# Reading a Binding Surface: A Minibinder on a YbaK-Associated Domain

The surface covered here is a patchwork. Basic side chains ring a smaller greasy area, a loop exposes backbone and small hydroxyl groups, and an acidic residue sits near one edge. The target is a YbaK/aminoacyl-tRNA synthetase-associated domain-containing protein from the Terrabacteria group. The binder is a 64-residue minibinder, rich in acids.

Every structure and every outcome below is computed, not measured, so whether any of these designs really binds is unknown.

Target sequence: MIHLYEAFKQAGIHFERYHHRAIYTNEDAVIVKHELGFFGTETKSLFLKSKDNQYYIFLTYTTKRTDFKALSKLVGKRLSIVSSEQMQELTGQSPGAVSPFGYPSTISLIIDSDLLREEKWVFAPGKPDETFVLDVKDYQKVIALFQNPLLIFKEQEDV

Starting binder sequence: QEEFEDEEEMRNFLQEYASGFSEEELEKIIRRFRRMGVRSKEAFEKIFKDERIRRRVLELLREQ

Modelled complex:
Amino acid sequence: MIHLYEAFKQAGIHFERYHHRAIYTNEDAVIVKHELGFFGTETKSLFLKSKDNQYYIFLTYTTKRTDFKALSKLVGKRLSIVSSEQMQELTGQSPGAVSPFGYPSTISLIIDSDLLREEKWVFAPGKPDETFVLDVKDYQKVIALFQNPLLIFKEQEDV
Amino acid sequence: QEEFEDEEEMRNFLQEYASGFSEEELEKIIRRFRRMGVRSKEAFEKIFKDERIRRRVLELLREQ
Repeated sequence: MIHLYEAFKQAGIHFERYHHRAIYTNEDAVIVKHELGFFGTETKSLFLKSKDNQYYIFLTYTTKRTDFKALSKLVGKRLSIVSSEQMQELTGQSPGAVSPFGYPSTISLIIDSDLLREEKWVFAPGKPDETFVLDVKDYQKVIALFQNPLLIFKEQEDV
Repeated sequence: QEEFEDEEEMRNFLQEYASGFSEEELEKIIRRFRRMGVRSKEAFEKIFKDERIRRRVLELLREQ
């Protein structure tokens, strides 16, 4: 269902692609990264829905706890993580390997604004045995390719 | 110190730490944690942030 490699290749988007044993835990990801020698900021993507069945992808750091209240406020609707069964039925992706990219334009992408300061993003392309690395300066080119609406999530820094 | 407002927020928090659970499994886990008195996000995070403790908790829940 998600065919990220072919889309990036055809669009001339520069990226690194690695094949490895399936990653199921953060420990697996650390081991694989050291074995293959790639660099970049580890990210995770949450597949979300609102009660009116609109879908969103939230791209953030693997180590960061998501503030669902703040995220829902940004969107104006309460957001919930789509169940693993429903996510897999809708997208064909493995649990824990949700891609940030490659969705129909009806699905909005929400990016943690802090990630925009990073040099490279490390992410799964929907499969647990593959890893993509993208130069962050090219992220808007990727979004333009799939034409997803874009929202930027900023955490409130002061009170 | 901050507590979950409802079960939906707790479900989101749990799913973020432990992907791959079925909806039925998530309901069992949530009910169990409520009975145990786990109400704060900080307490919940301490349980699930440590992979060894998380694995042990999940194994105990599966045995039930």

In the starting model, the binder's helix 1 lies at the center. Its N12 and E16 meet the target's F68, S80, K44, L46 and T66. Binder acids E5, D6, E8 and E45 face the target's K69, R78 and R65, while G20 and E23 lie by S84 and S83. Each candidate changes the incumbent, the best design so far.

## The acidic start and helix 1

What happens if candidate 1 swaps E2R and D6N in the leading loop, and R11Q in helix 1?

Result: it is predicted to bind far worse, and the incumbent stays. D6 had a salt bridge with the target's R78; E2 only grazed K69, and R11 had no steady contact. The new interface can't be read reliably. Losing negative charge near basic residues may hurt, but the three swaps are not separated.

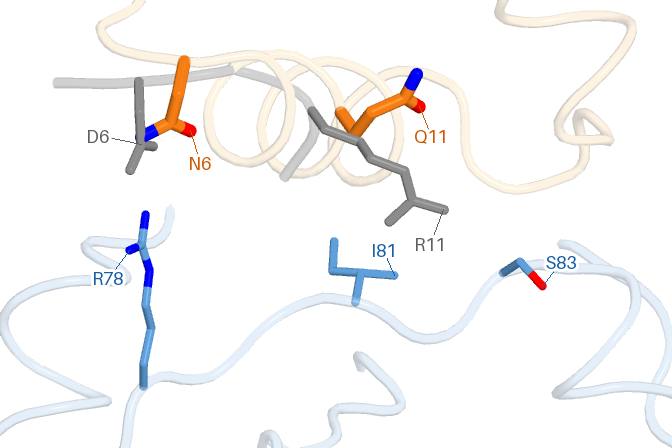
Close-up of D6N and R11Q, with old side chains gray, new ones orange, and the target's R78, I81 and S83 blue. These views use one predicted model apiece and draw its polar contacts as dashes; the text goes by what most predictions agree on, which may be fewer bonds.

Can helix 1 take N12G while the next loop takes G20V and helix 3 takes E45D?

Result: the trio is computed to be strongly unfavorable and is dropped. N12 had packed on the target's F68 and S80, its side chain hydrogen-bonding to the backbone of L79 and I81. Glycine has no side chain to do either, a likely part of the loss. G20's backbone bond to S84 and E45's salt bridge with R65 were also at stake, so the blame is shared.

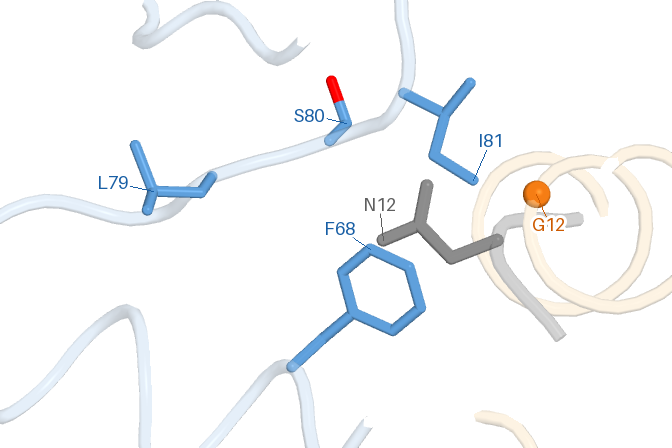
Close-up of N12G with the target's F68, L79, S80 and I81.

Would more bulk help, with E9W and F13M in helix 1 and K41M in helix 3?

Result: this candidate is predicted to be highly deleterious, so the incumbent holds. F13 had packed on the target's R65, K41 had brushed the same residue, and E9 had lightly touched K69 and R78. The model gives no dependable new contacts. E9W removes a negative charge beside two basic residues, a plausible cost, though not an isolated one.

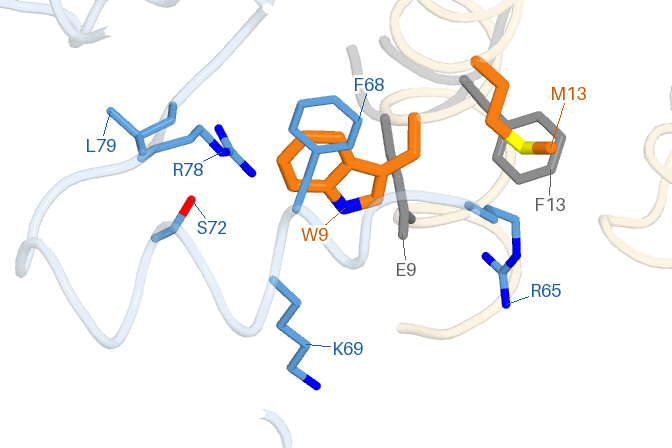
Close-up of F13M and E9W with the target's R65, F68, K69, S72, R78 and L79.

Now a single swap in helix 1: can an aromatic ring replace the acid in E16Y?

Result: no; it is predicted to bind far worse, and E16 remains. That glutamate had packed on the target's K44, L46 and T66, formed a salt bridge with K44, and hydrogen-bonded to T66's side chain and backbone. Tyrosine carries no charge to pair with K44, which probably matters. Its own placement is uncertain.

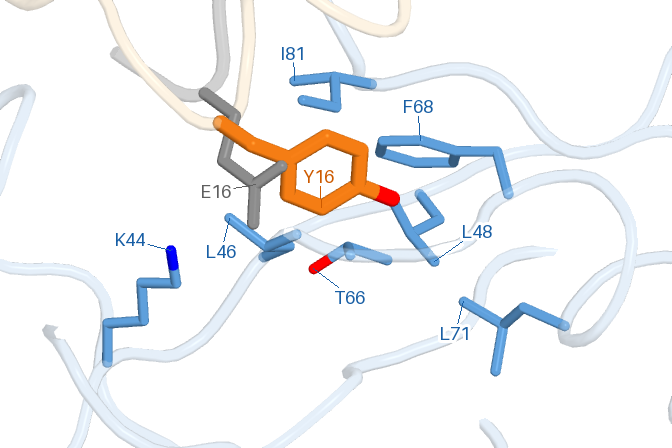
Close-up of E16Y, laid onto the earlier design's pose, with the target's K44, L46, L48, T66, F68, L71 and I81.

## The loop after helix 1, and the helix again

Does adding a hydroxyl to the loop's aromatic ring, F21Y, change anything?

Result: it is predicted to be neutral, and the swap is not carried forward. Before and after, residue 21 makes only slight contact with the target's S84. With so little at stake, a small change in polarity may simply go unnoticed.

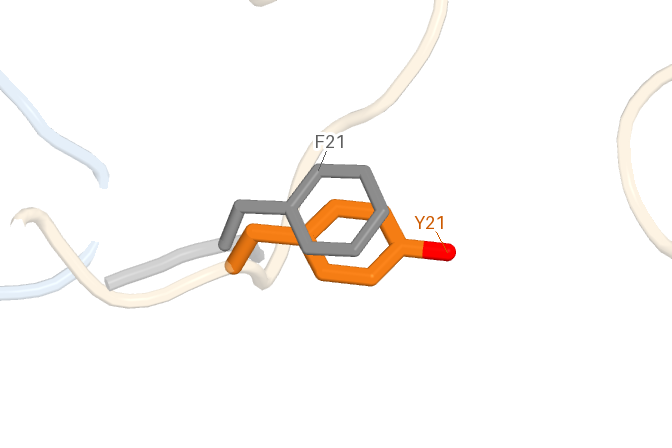
Close-up of F21Y, where no target residue is close enough to be drawn.

What if the loops take E5L and G20F while helix 3 takes E45K?

Result: the combination is predicted to bind far worse and is rejected. E5 had packed on and paired with the target's K69, and E45 had paired with R65. Leucine is uncharged and lysine would face arginine with like charge, so lost charge pairing is a reasonable suspect. G20F also altered the residue whose backbone bonded to S84, and no swap can be singled out.

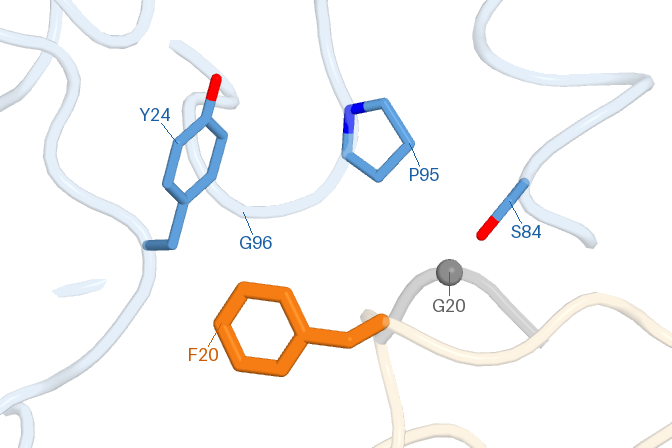
Close-up of G20F, laid onto the earlier design's pose, with the target's Y24, S84, P95 and G96.

Position 12 returns alone: can N12Y offer both a ring and a hydroxyl?

Result: it is computed to be very unfavorable, so N12 stays. The asparagine had combined packing on the target's F68 and S80 with side-chain bonds to the backbone of L79 and I81. Tyrosine is much larger, and may not fit where the compact amide did. No trustworthy replacement contacts emerge.

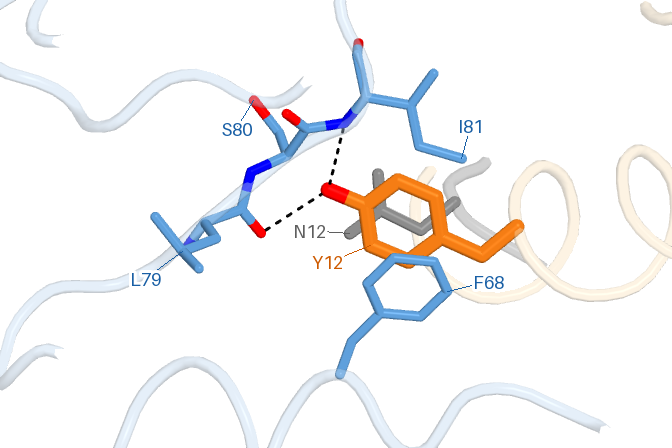
Close-up of N12Y with the target's F68, L79, S80 and I81.

And at position 16, does a bigger, greasier ring do the job in E16W?

Result: it is predicted to be severely deleterious, and the incumbent is unchanged. The same contacts to the target's K44, L46 and T66 were at risk. Tryptophan, like tyrosine, lacks the negative charge that met K44, a likely handicap. Where it would settle is unclear.

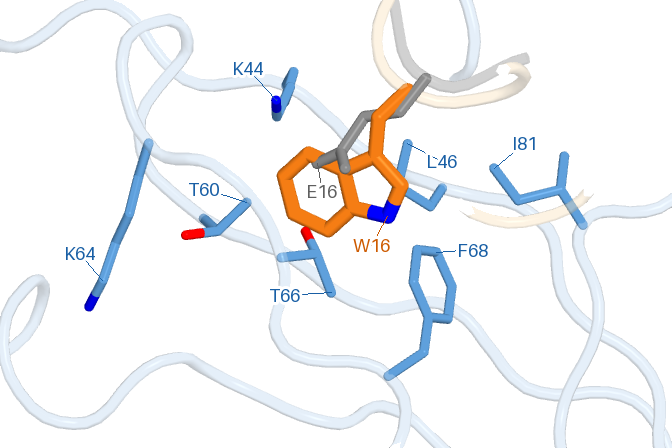
Close-up of E16W, laid onto the earlier design's pose, with the target's K44, L46, T60, K64, T66, F68 and I81.

Suppose helix 1 keeps its acid but shortens it: E9D?

Result: this candidate is predicted to bind better and becomes the incumbent. E9 had lightly touched the target's K69 and R78; D9 lightly touches only R78. The swap preserves the negative charge near basic residues, but these contacts don't explain the gain.

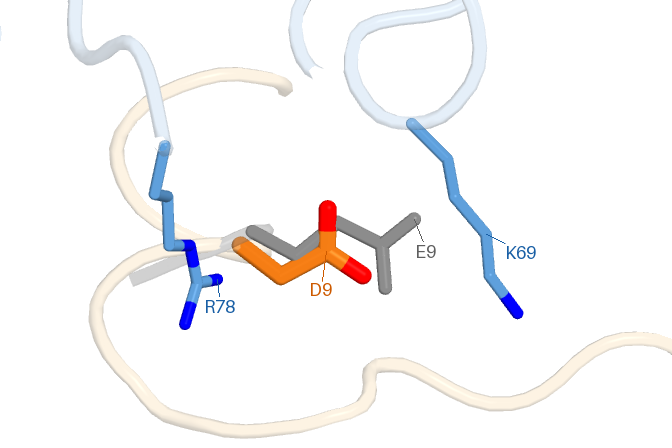
Close-up of E9D with the target's K69 and R78.

## Across the loop to helices 2 and 3

Can three places change together, with Q15L in helix 1, F21L in the loop and K41Y in helix 3?

Result: the set is computed to be favorable, and all three swaps are carried forward. L15 still packs on the target's I81, now with a nonpolar side chain that may suit it. L21's backbone bonds to S84, replacing G20's bond there, and E23's backbone gains one to E85. Y41 packs on R65, which K41 had only brushed. Credit belongs to the set.

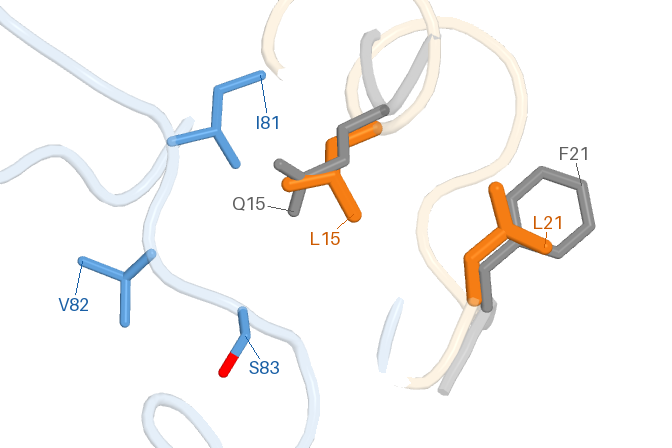
Close-up of Q15L and F21L with the target's I81, V82 and S83.

What follows from E7D in helix 1, S22T in the loop and E23S in helix 2?

Result: together they are predicted to be beneficial, and this becomes the incumbent. E23 had contacted the target's S83 while its charge sat near that of E85. S23 gives up S83, keeps the backbone bond to E85 and adds a side-chain one. Easing that like-charge clash may help. D7 has no steady contact, T22 only brushes E85, and S19 and E51 now pack on P95 and E27. The three effects remain entangled.

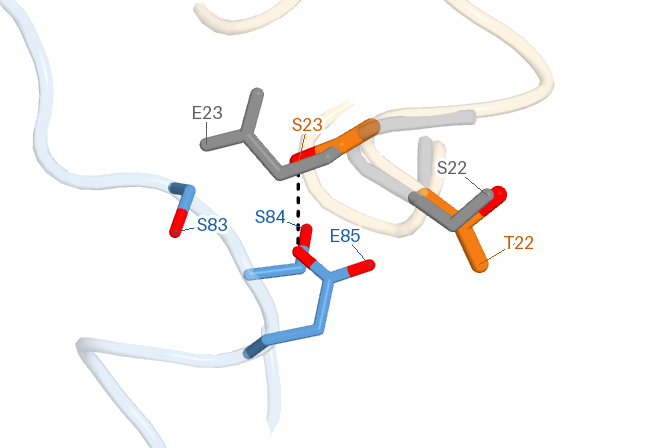
Close-up of E23S and S22T with the target's S83, S84 and E85.

## The center of helix 1, revisited

Does the improved background make room for E16Y?

Result: it is still predicted to bind far worse, and E16 is kept. This time the contacts are readable. Y16 packs on the target's K44, L46 and T66, its backbone bonds to K44, and its side chain bonds to K64's backbone. Gone are the salt bridge with K44, the bonds to T66 and the packing on R65. D9's salt bridge with R78 and the S19 and E51 packing vanish too. Tyrosine's missing charge is a probable contributor.

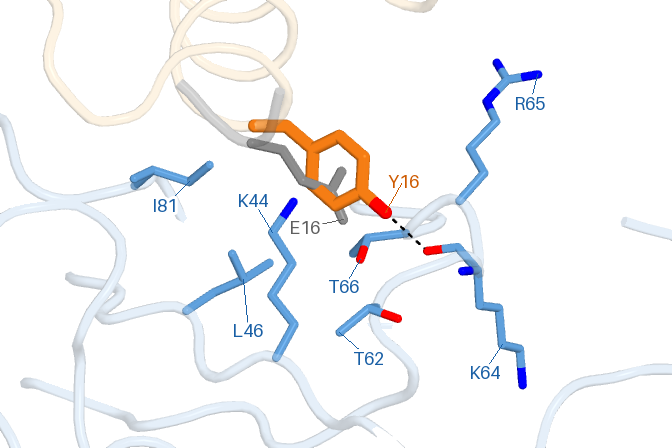
Close-up of E16Y with the target's K44, L46, T62, K64, R65, T66 and I81.

Could N12W find more to hold on the greasy patch?

Result: it is computed to be markedly unfavorable, leaving the incumbent in place. N12's packing on the target's F68 and S80, and its bonds to the backbone of L79 and I81, have no reliable successor. Tryptophan's size may again be the problem.

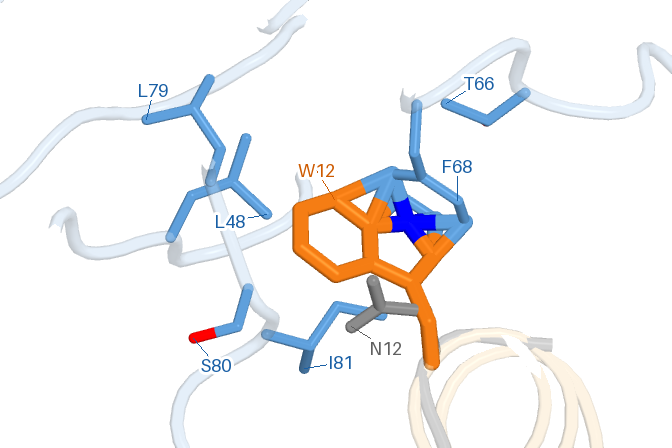
Close-up of N12W with the target's L48, T66, F68, L79, S80 and I81.

## The loop edge and its neighbors

How do N12P in helix 1, S19R in the loop and E51N in helix 4 fare together?

Result: this candidate is predicted to bind far worse and is discarded. Proline lacks N12's amide side chain, a likely loss. S19 had bonded through its backbone to the target's S84 and through its side chain to G96's backbone, while packing on P95. E51 had bonded to T25 and packed on T25 and E27, despite like charge near E27 and D28. The model can't settle what replaces these, or which swap costs most.

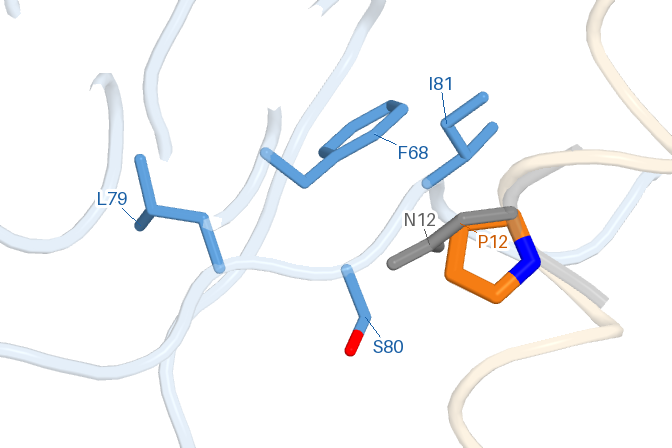
Close-up of N12P, laid onto the earlier design's pose, with the target's F68, L79, S80 and I81.

Is leucine's exact size important in the loop, or will L21V do?

Result: the swap is predicted to be neutral, and L21 stays. V21 keeps the backbone bond to the target's S84, which may be why little changes. Elsewhere, Y17 gains packing on R65 while S19 loses its bond to G96's backbone.

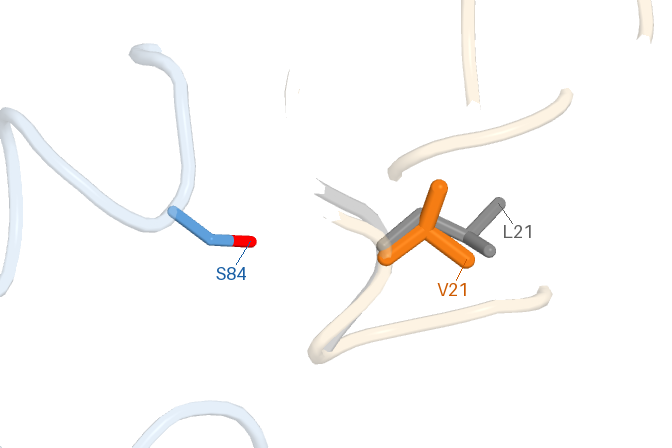
Close-up of L21V with the target's S84.

What if a long, charged side chain replaces a greasy one in L15R?

Result: predicted binding is about the same, so the incumbent keeps L15. R15 packs on the target's I81, V82 and S83 and its side chain bonds to I81's backbone; Y17 also packs on R65. Why these additions bring no predicted gain is not evident from the contacts.

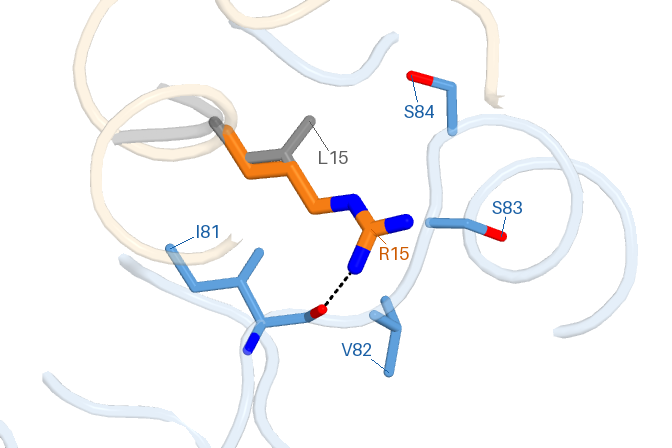
Close-up of L15R with the target's I81, V82, S83 and S84.

Can D6S and L21F in the loops accompany N12H in helix 1?

Result: the trio is predicted to be profoundly deleterious, and none is kept. D6's salt bridge with the target's R78, N12's contacts around F68 to I81, and L21's backbone bond to S84 all become uncertain. Serine cannot supply D6's charge, one plausible cost among several.

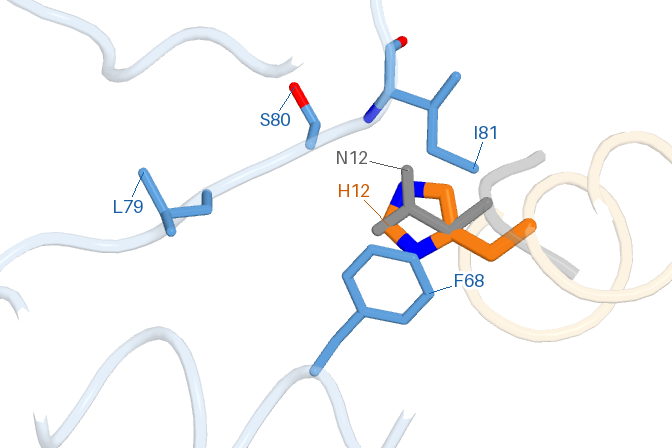
Close-up of N12H with the target's F68, L79, S80 and I81.

Finally for this loop, what does S19P do on its own?

Result: it is predicted to bind better and becomes the incumbent. P19 gives up S19's bonds to the target's S84 and G96 but packs on both P95 and G96, where its nonpolar ring may be well suited. Y17 now packs on R65, and E51 adds packing on N26 and a side-chain bond to its backbone.

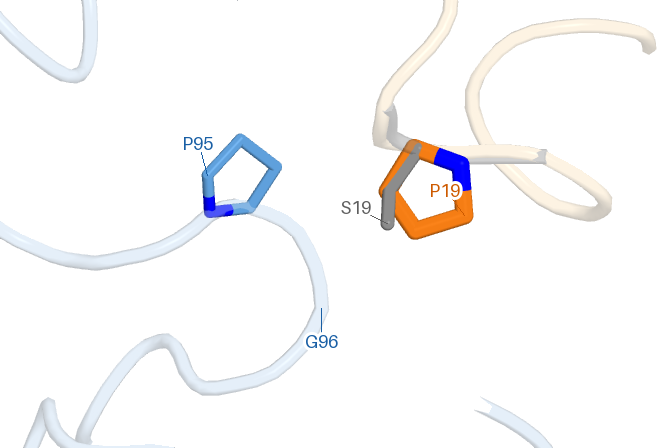
Close-up of S19P with the target's P95 and G96.

The last incumbent is the overall best, predicted to bind far better than the start. It carries E9D, Q15L, F21L, K41Y, E7D, S22T, E23S and S19P.

Final binder sequence: QEEFEDDEDMRNFLLEYAPGLTSEELEKIIRRFRRMGVRSYEAFEKIFKDERIRRRVLELLREQ

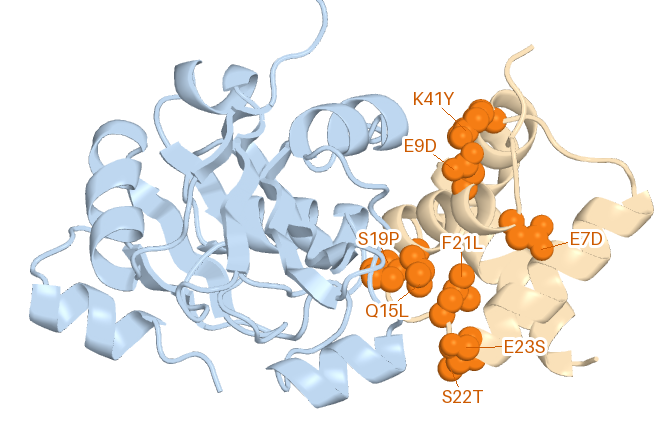
The whole final complex, with the target pale blue, the binder pale orange, and side chains that differ from the start as orange spheres.

## What this target wants from a binder

The predictions favor a compact, polar asparagine at position 12, reaching the backbone of the target's L79 and I81 beside F68. Tyrosine and tryptophan each fail there alone; glycine, proline and histidine fail only in company. At position 16 they favor glutamate, which answers K44 and T66; avoid uncharged aromatics there.

Acids suit the basic rim: E5 by K69, D6 and E8 by R78, D9 by both, and E45 by R65. Most evidence against replacing them comes from combined swaps, and E8 was never varied. Aspartate at 9 is favored over glutamate.

Around the edges there is more freedom. Position 15 accepts leucine or arginine near I81, and position 21 tolerates leucine or valine while its backbone meets S84. Proline at 19 suits P95 and G96. Y41 against R65 and S23 beside E85 belong to favorable sets, so their separate value is unproven. The safest course is to keep N12 and E16, match charge at the rim, and explore the loop one swap at a time.